# Reading an antibody interface on a VapC toxin

The target is a type II toxin-antitoxin system VapC family toxin from Fibrobacter sp.: MATESSQKLKVYAETTFFSYLTGRLTTDRLVTYRQMLTRSWWTNVAPLCEVFVSQHVIAEAKDGDSEQADKRLSSIAGVSELDGFKPEVIELARKLIDGFAVPKTEGADALHIATAAYYGMDVLLTWNCKHMANPFTLPKTKKILEAAGFACPNVTTPERFMEDQENE

The starting antibody Fv: VH: QVQLVQSGAEVKKPGASVKVSCKASGYTFTNYGMNWVRQAPGQGLEWMGNILLSYNITNYNEKFKNRVTMTRDTSTSTVYMELSSLRSEDTAVYYCARERHFSFDYWGQGTLVTVSS VL: DIVMTQSPDSLAVSLGERATINCKSSQSLLDDNDGFIYVTWYQQKPGQPPKLLIYWNSFRYSGVPDRFSGSGSGTDFTLTISSLQAEDVAVYYCQNAYANPLTFGGGTKVEIK

A model of the two together, with the target as the first chain:
């Protein structure tokens, strides 16, 4: 049997992705639109990629209402899991906080970025534009990661990812 | 390469219905919302509603809620807008528009609907 | 419903001069969740559909000349054409892109001289 030799993009999907993927549709225009785009990405783009999570994603997915948590965890089942508790990942997350790329209060966001960077992910897929896909802080994130010897993943949203795919 | 091609002009009598089509090409049809906007002669733009194509969910402007129906046919990449109980005030150019970044980046050429006795 | 109020209704500007169009919303269009301001600007020439210029208040759509810019905060927004060209003669609309029903300003007609 021939071995697949093409290289798929490696995508680390963090918790906000799964929250919009499985949340009930609402009447809020912005939430509904994000839910639609997330489900489209999952159906049409995810099969073309290697998708990863970590223990940090799973832990966050367990929070809140038990029915919604079960839906998020169900959607994560079968997704490849990275070890986000490696000392090197924890240390890299601390460098992001100490360097002010991520606020001290947002340790989980730093862990997502650090996990994606440590394992050489091509993409960090998120809806968190405040602390992750933020054009004002991303240059600092990139400098800190590169100083530590890691390439910075493309930190982007499902919408932006799909735009770039259409533009090739 | 993105194109939205609408059906041709219509002349209708008061009380009738009109169904305008909008055929999409050059992109993944179900990844976007489709909106309908009308413009009466010499007037501004008025949003009528949308359809979220991957879920077949519609949102109508309350002004039209009891008279407008939006549907889609994914096999032909076509969206339809039907407006019933027409009156002379419904004379307008009707546009379909694709939604991206919560904005309308591609528009159909427009369909003139004239309602006259 | 979010009301969008444009001013002026019409504007005459000499070639190469700055044109300024104002738009006021009846409520904030800022989403605290993502930090974007959901106001959109369109250009429309006679006999044509509208054309997207600016989204999220200040993001220029692909292919739009850099003489077009959007700015503002709170409920007060501005479209600026830094150096008016003959091809910029059109009607300009702002739009609430934040919440249904989507609503447009009344339009501003820009003319030369």

The site centres on the target's helical R29–S40 stretch, with E159, E163, E166 and loop residue K130 alongside. Numbering is sequential along each chain. Antibody residues are marked heavy or light; unmarked residues are the target's. All structures and binding outcomes here are predictions, with no measurements behind them.

## Trial 1: heavy G33->A, heavy Y55->L

What follows from these CDR-H1 and CDR-H2 mutations?

Prediction: Binding is stronger than at the start, making this the working design. Heavy G33 only grazes M36, whereas alanine's methyl meets Y33 and M36, plausibly filling a hydrophobic gap. Heavy L55 keeps the tyrosine's contacts with M36 and R39. Neither mutation is tested alone.

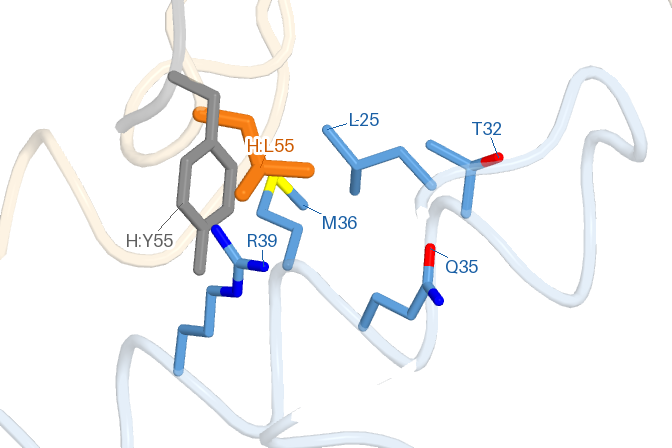
Heavy Y55->L near M36 and R39, with the old side chain gray, the new orange and target residues blue. Each close-up shows one of several predicted models, with close polar atoms joined by dashes; some don't hold up in repeat predictions, and the text doesn't count them.

## Trial 2: heavy Y32->W, light G35->D

How do a larger CDR-H1 ring and a new CDR-L1 acid fare?

Prediction: Predicted binding is stronger, and both join the working design. Tryptophan keeps the tyrosine's L37 contact and E166 hydrogen bond while extending across E159, M162 and E163. Light D35 forms a salt bridge with K130, where glycine had no steady contact. Either could contribute.

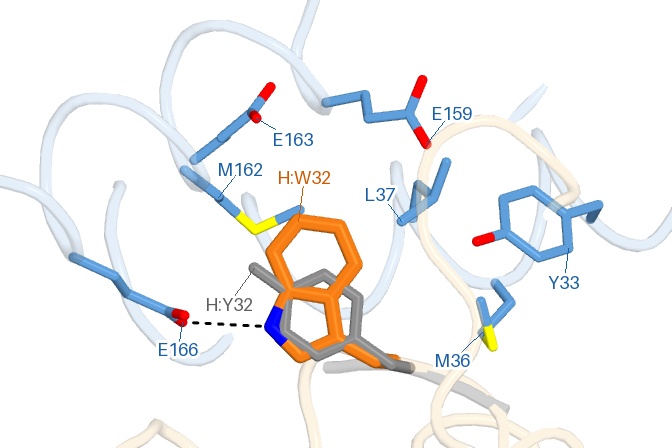
Heavy Y32->W among L37, E159, M162, E163 and E166.

## Trial 3: heavy W32->Y, heavy R100->Y

What happens with tyrosine in both CDR-H1 and CDR-H3?

Prediction: The pair gives weaker predicted binding and is dropped. Heavy Y32 holds only E166. Heavy Y100 hydrogen-bonds to E163 but cannot replace arginine's salt bridge with E166. This acidic patch probably favors both broad coverage and positive charge.

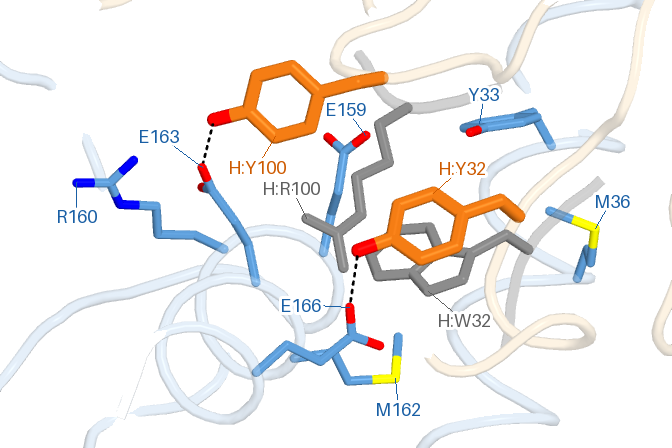
Heavy W32->Y and R100->Y near M162, E163 and E166.

## Trial 4: heavy H101->S, light A97->M

Do these CDR-H3 and CDR-L3 swaps matter?

Prediction: Predicted binding is about the same, so the working design stays. Serine preserves histidine's hydrogen bonds to E159 and E163, though with less packing. Light position 97 bonds to R29 through its backbone either way, which may explain the tolerance.

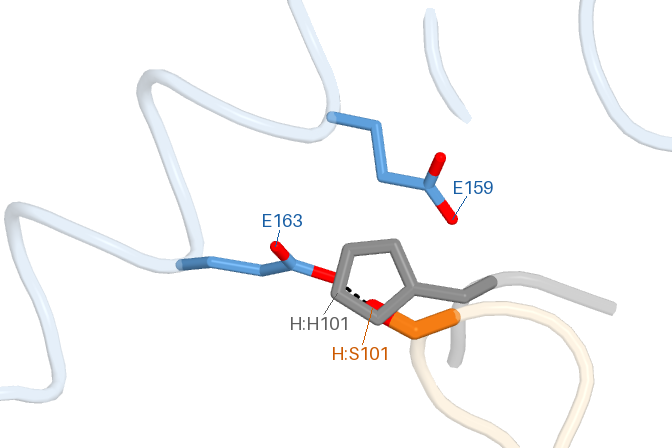
Heavy H101->S beside E159 and E163.

## Trial 5: heavy E99->T, light A99->D

What if CDR-H3 loses an acid and CDR-L3 gains one?

Prediction: Binding is predicted to be weaker, and neither is kept. Threonine retains the Y33 contacts but loses glutamate's salt bridge with R29. Light D99, like alanine, only brushes R29, suggesting that the charge needs precise placement.

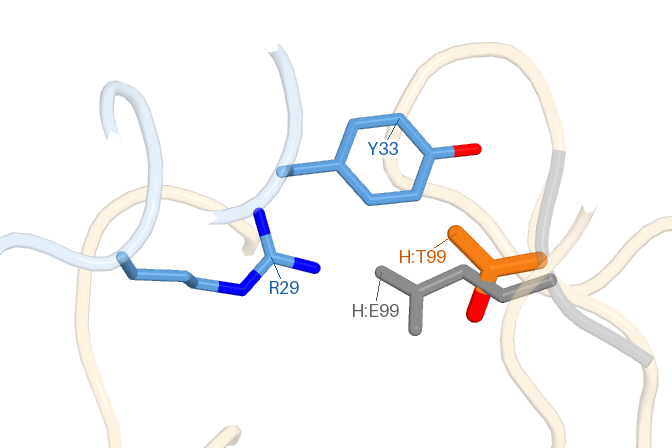
Heavy E99->T beside R29 and Y33.

## Trial 6: heavy N31->L, light Y38->W

How do greasier side chains fare in CDR-H1 and CDR-L1?

Prediction: Predicted binding is far weaker; both are discarded. Leucine still meets S40 and M162 but cannot make asparagine's hydrogen bonds to N44 and E166. Light W38 rests against L30 as tyrosine did. Lost polar bonds are a plausible cause, though the larger ring may also cost something.

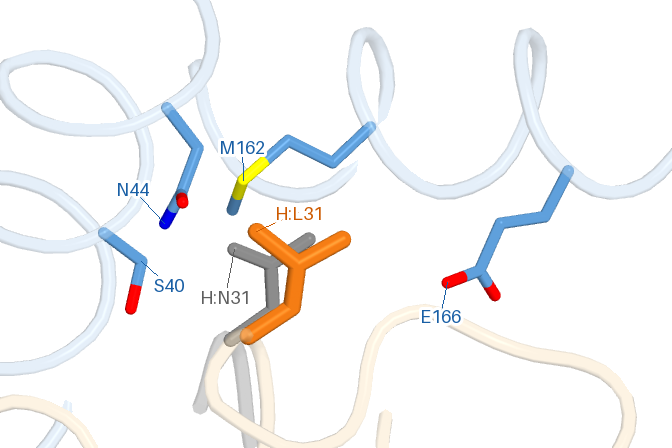
Heavy N31->L among S40, N44, M162 and E166.

## Trial 7: heavy Y27->G, light D34->P

What do glycine in CDR-H1 and proline in CDR-L1 bring?

Prediction: They bring weaker predicted binding and are set aside. Proline removes light D34's salt bridge with R34. Heavy position 27 hardly reaches E166 in either form, but neighboring heavy T28 and N31 lose their hydrogen bonds to it, perhaps because glycine loosens the loop.

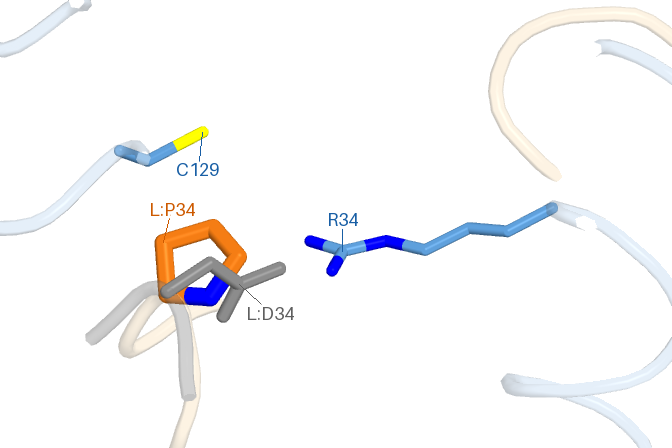
Light D34->P near R34 and C129.

## Trial 8: heavy L52->D, heavy F102->Y

What comes of added polarity in CDR-H2 and CDR-H3?

Prediction: Predicted binding is essentially unchanged, and the working design stands. Aspartate keeps leucine's M36 contact but loses T32. Tyrosine, like phenylalanine, lies against L30 and Y33; it adds hydrogen bonds to Y33 and R34 but no longer packs against R29. Gains and losses may cancel.

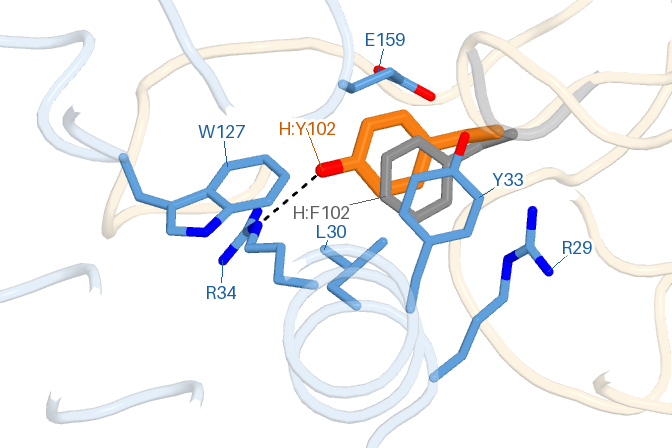
Heavy F102->Y among R29, L30, Y33 and R34.

## Trial 9: heavy L55->S, light D31->Y

What if a CDR-H2 residue shrinks and a CDR-L1 residue grows?

Prediction: Predicted binding stays about level; neither is adopted. Serine largely gives up leucine's contacts with Q35, M36 and R39. Light Y31 keeps L30 but loses aspartate's salt bridge with R34. Heavy A33 and L52 gain contact with Y33, yet the contacts do not clearly explain the tolerance.

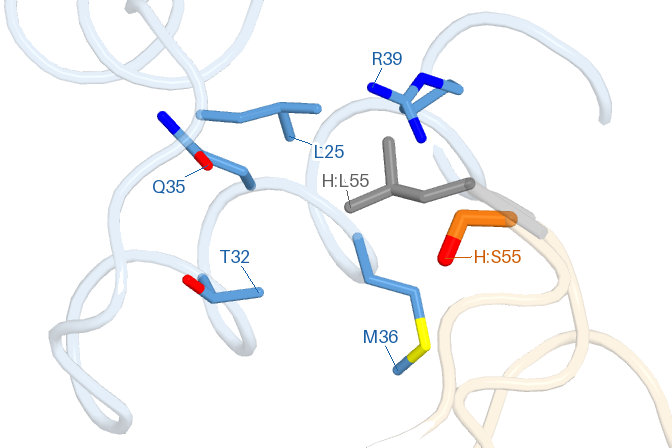
Heavy L55->S near Q35, M36 and R39.

## Trial 10: light D35->N, light L102->H

How does the light chain take these CDR-L1 and CDR-L3 mutations?

Prediction: Weaker binding is predicted, so both are left behind. Neutral asparagine loses the K130 salt bridge, and histidine scarcely reaches R29, which leucine lay against. Light D31's bridge to R34 also disappears. Any of these losses could matter.

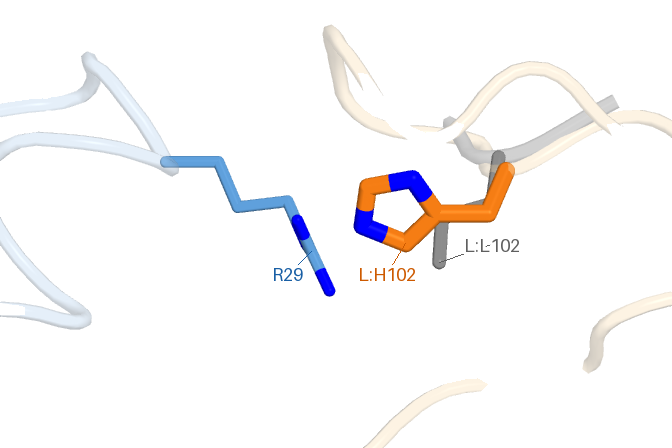
Light L102->H near R29.

## Trial 11: heavy W32->D, heavy A33->D

What do adjacent aspartates do in CDR-H1?

Prediction: Predicted binding is far weaker, and the pair is rejected. The complex cannot be modelled reliably, so the new contacts are unknown. Acids are probably ill suited where tryptophan covered L37, M162 and nearby glutamates and alanine met M36.

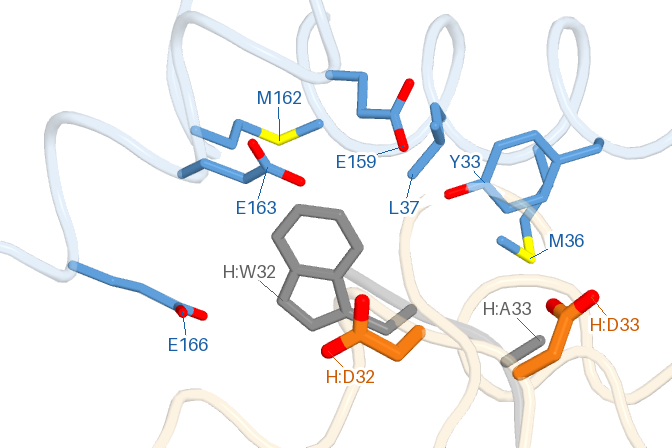
Heavy W32->D and A33->D with M36, L37, M162 and E166.

## Trial 12: heavy I57->K, heavy F102->Y

How does a CDR-H2 lysine combine with the CDR-H3 tyrosine?

Prediction: Together they give stronger predicted binding and enter the working design. Lysine touches T32, whereas isoleucine touched L25. Tyrosine keeps phenylalanine's contacts with R29, L30 and Y33 and adds a hydrogen bond to the L30 backbone. It brought no net gain alongside heavy L52->D, so its own share is uncertain.

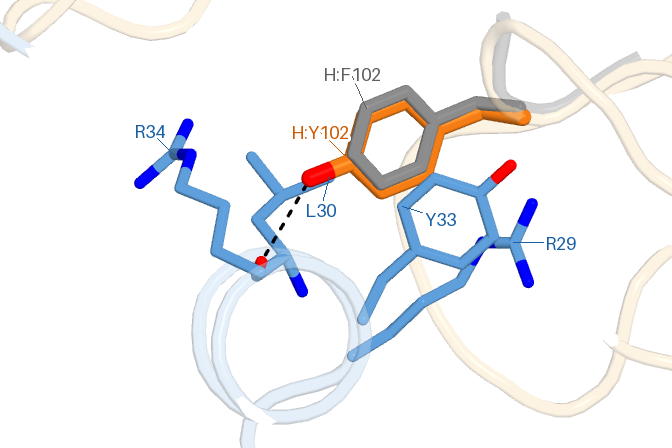
Heavy F102->Y beside R29, L30, Y33 and R34.

## Trial 13: heavy S54->N, heavy R100->W

What follows from an amide in CDR-H2 and an indole in CDR-H3?

Prediction: Predicted binding is weaker; the working design is retained. Asparagine keeps serine's hydrogen bonds to M36 and S40, but its packing shifts from R39 and S40 to M36. Heavy W100, like the earlier tyrosine, bonds to E163 and forfeits the E166 salt bridge, again suggesting that charge matters here.

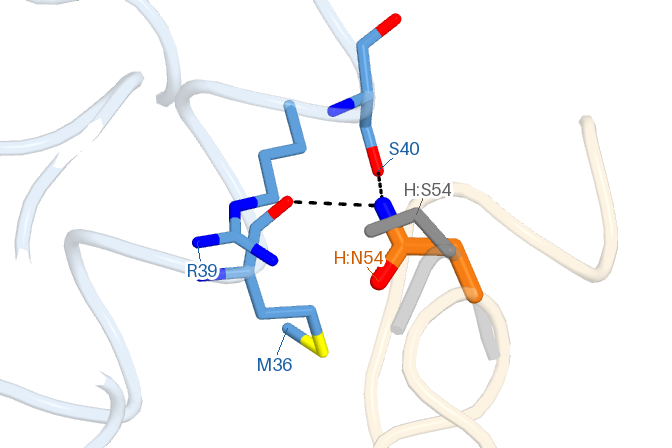
Heavy S54->N beside M36, R39 and S40.

## Trial 14: heavy L52->I, heavy L55->V

What do two beta-branched residues do in CDR-H2?

Prediction: Binding is predicted to be far weaker, and neither is carried forward. Isoleucine keeps M36 but loses T32. Valine loses Q35 and M36 and only skims R39. Heavy N31 also leaves S40. Aspartate and serine were tolerated at these positions despite similar losses, so lost packing alone is an inadequate explanation; branching may strain the loop.

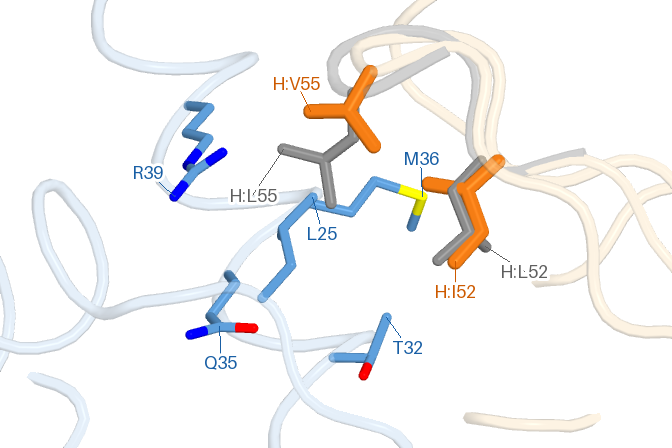
Heavy L52->I and L55->V near T32, Q35, M36 and R39.

## The resulting design

The best design comes from trial 12 and carries heavy Y32->W, G33->A, Y55->L, I57->K and F102->Y, plus light G35->D. Its predicted binding is far stronger than the start's. The interface is confidently modelled, though the light D35 bridge to K130 is no longer evident.

Its sequence: VH: QVQLVQSGAEVKKPGASVKVSCKASGYTFTNWAMNWVRQAPGQGLEWMGNILLSLNKTNYNEKFKNRVTMTRDTSTSTVYMELSSLRSEDTAVYYCARERHYSFDYWGQGTLVTVSS VL: DIVMTQSPDSLAVSLGERATINCKSSQSLLDDNDDFIYVTWYQQKPGQPPKLLIYWNSFRYSGVPDRFSGSGSGTDFTLTISSLQAEDVAVYYCQNAYANPLTFGGGTKVEIK

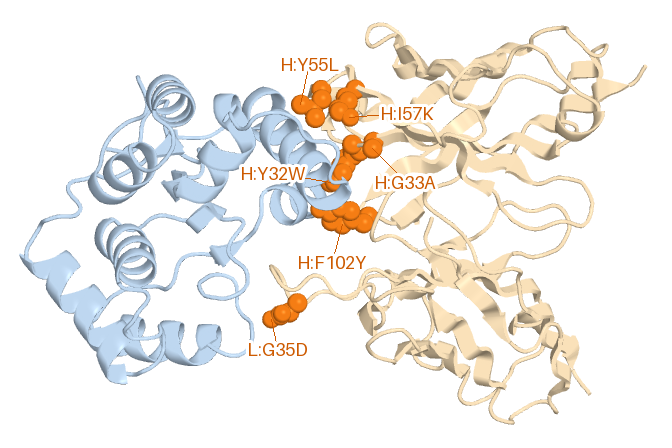
The final complex, with the target pale blue, the antibody pale orange and side chains differing from the start as orange spheres.

## What this target wants

Because mutations come in pairs, individual preferences are inferences. The predictions favor heavy W32 spanning L37 and the E159–E166 helix, a small nonpolar heavy A33 against M36, and an aromatic at heavy 102, tyrosine in the best design, against R29, L30 and Y33. Heavy L52, L55 and K57 cover T32 through R39, with light L102 against R29.

They also favor well-placed polar partners: heavy N31 for N44 and E166, heavy R100 for the acidic helix, heavy E99 for R29, and light D34 for R34. Heavy 101 and light 97 appear more permissive.

The modelled outcomes argue against acids at heavy 32 and 33, aromatics at heavy 100, beta-branching at heavy 52 and 55 together, and leucine at heavy 31 combined with tryptophan at light 38.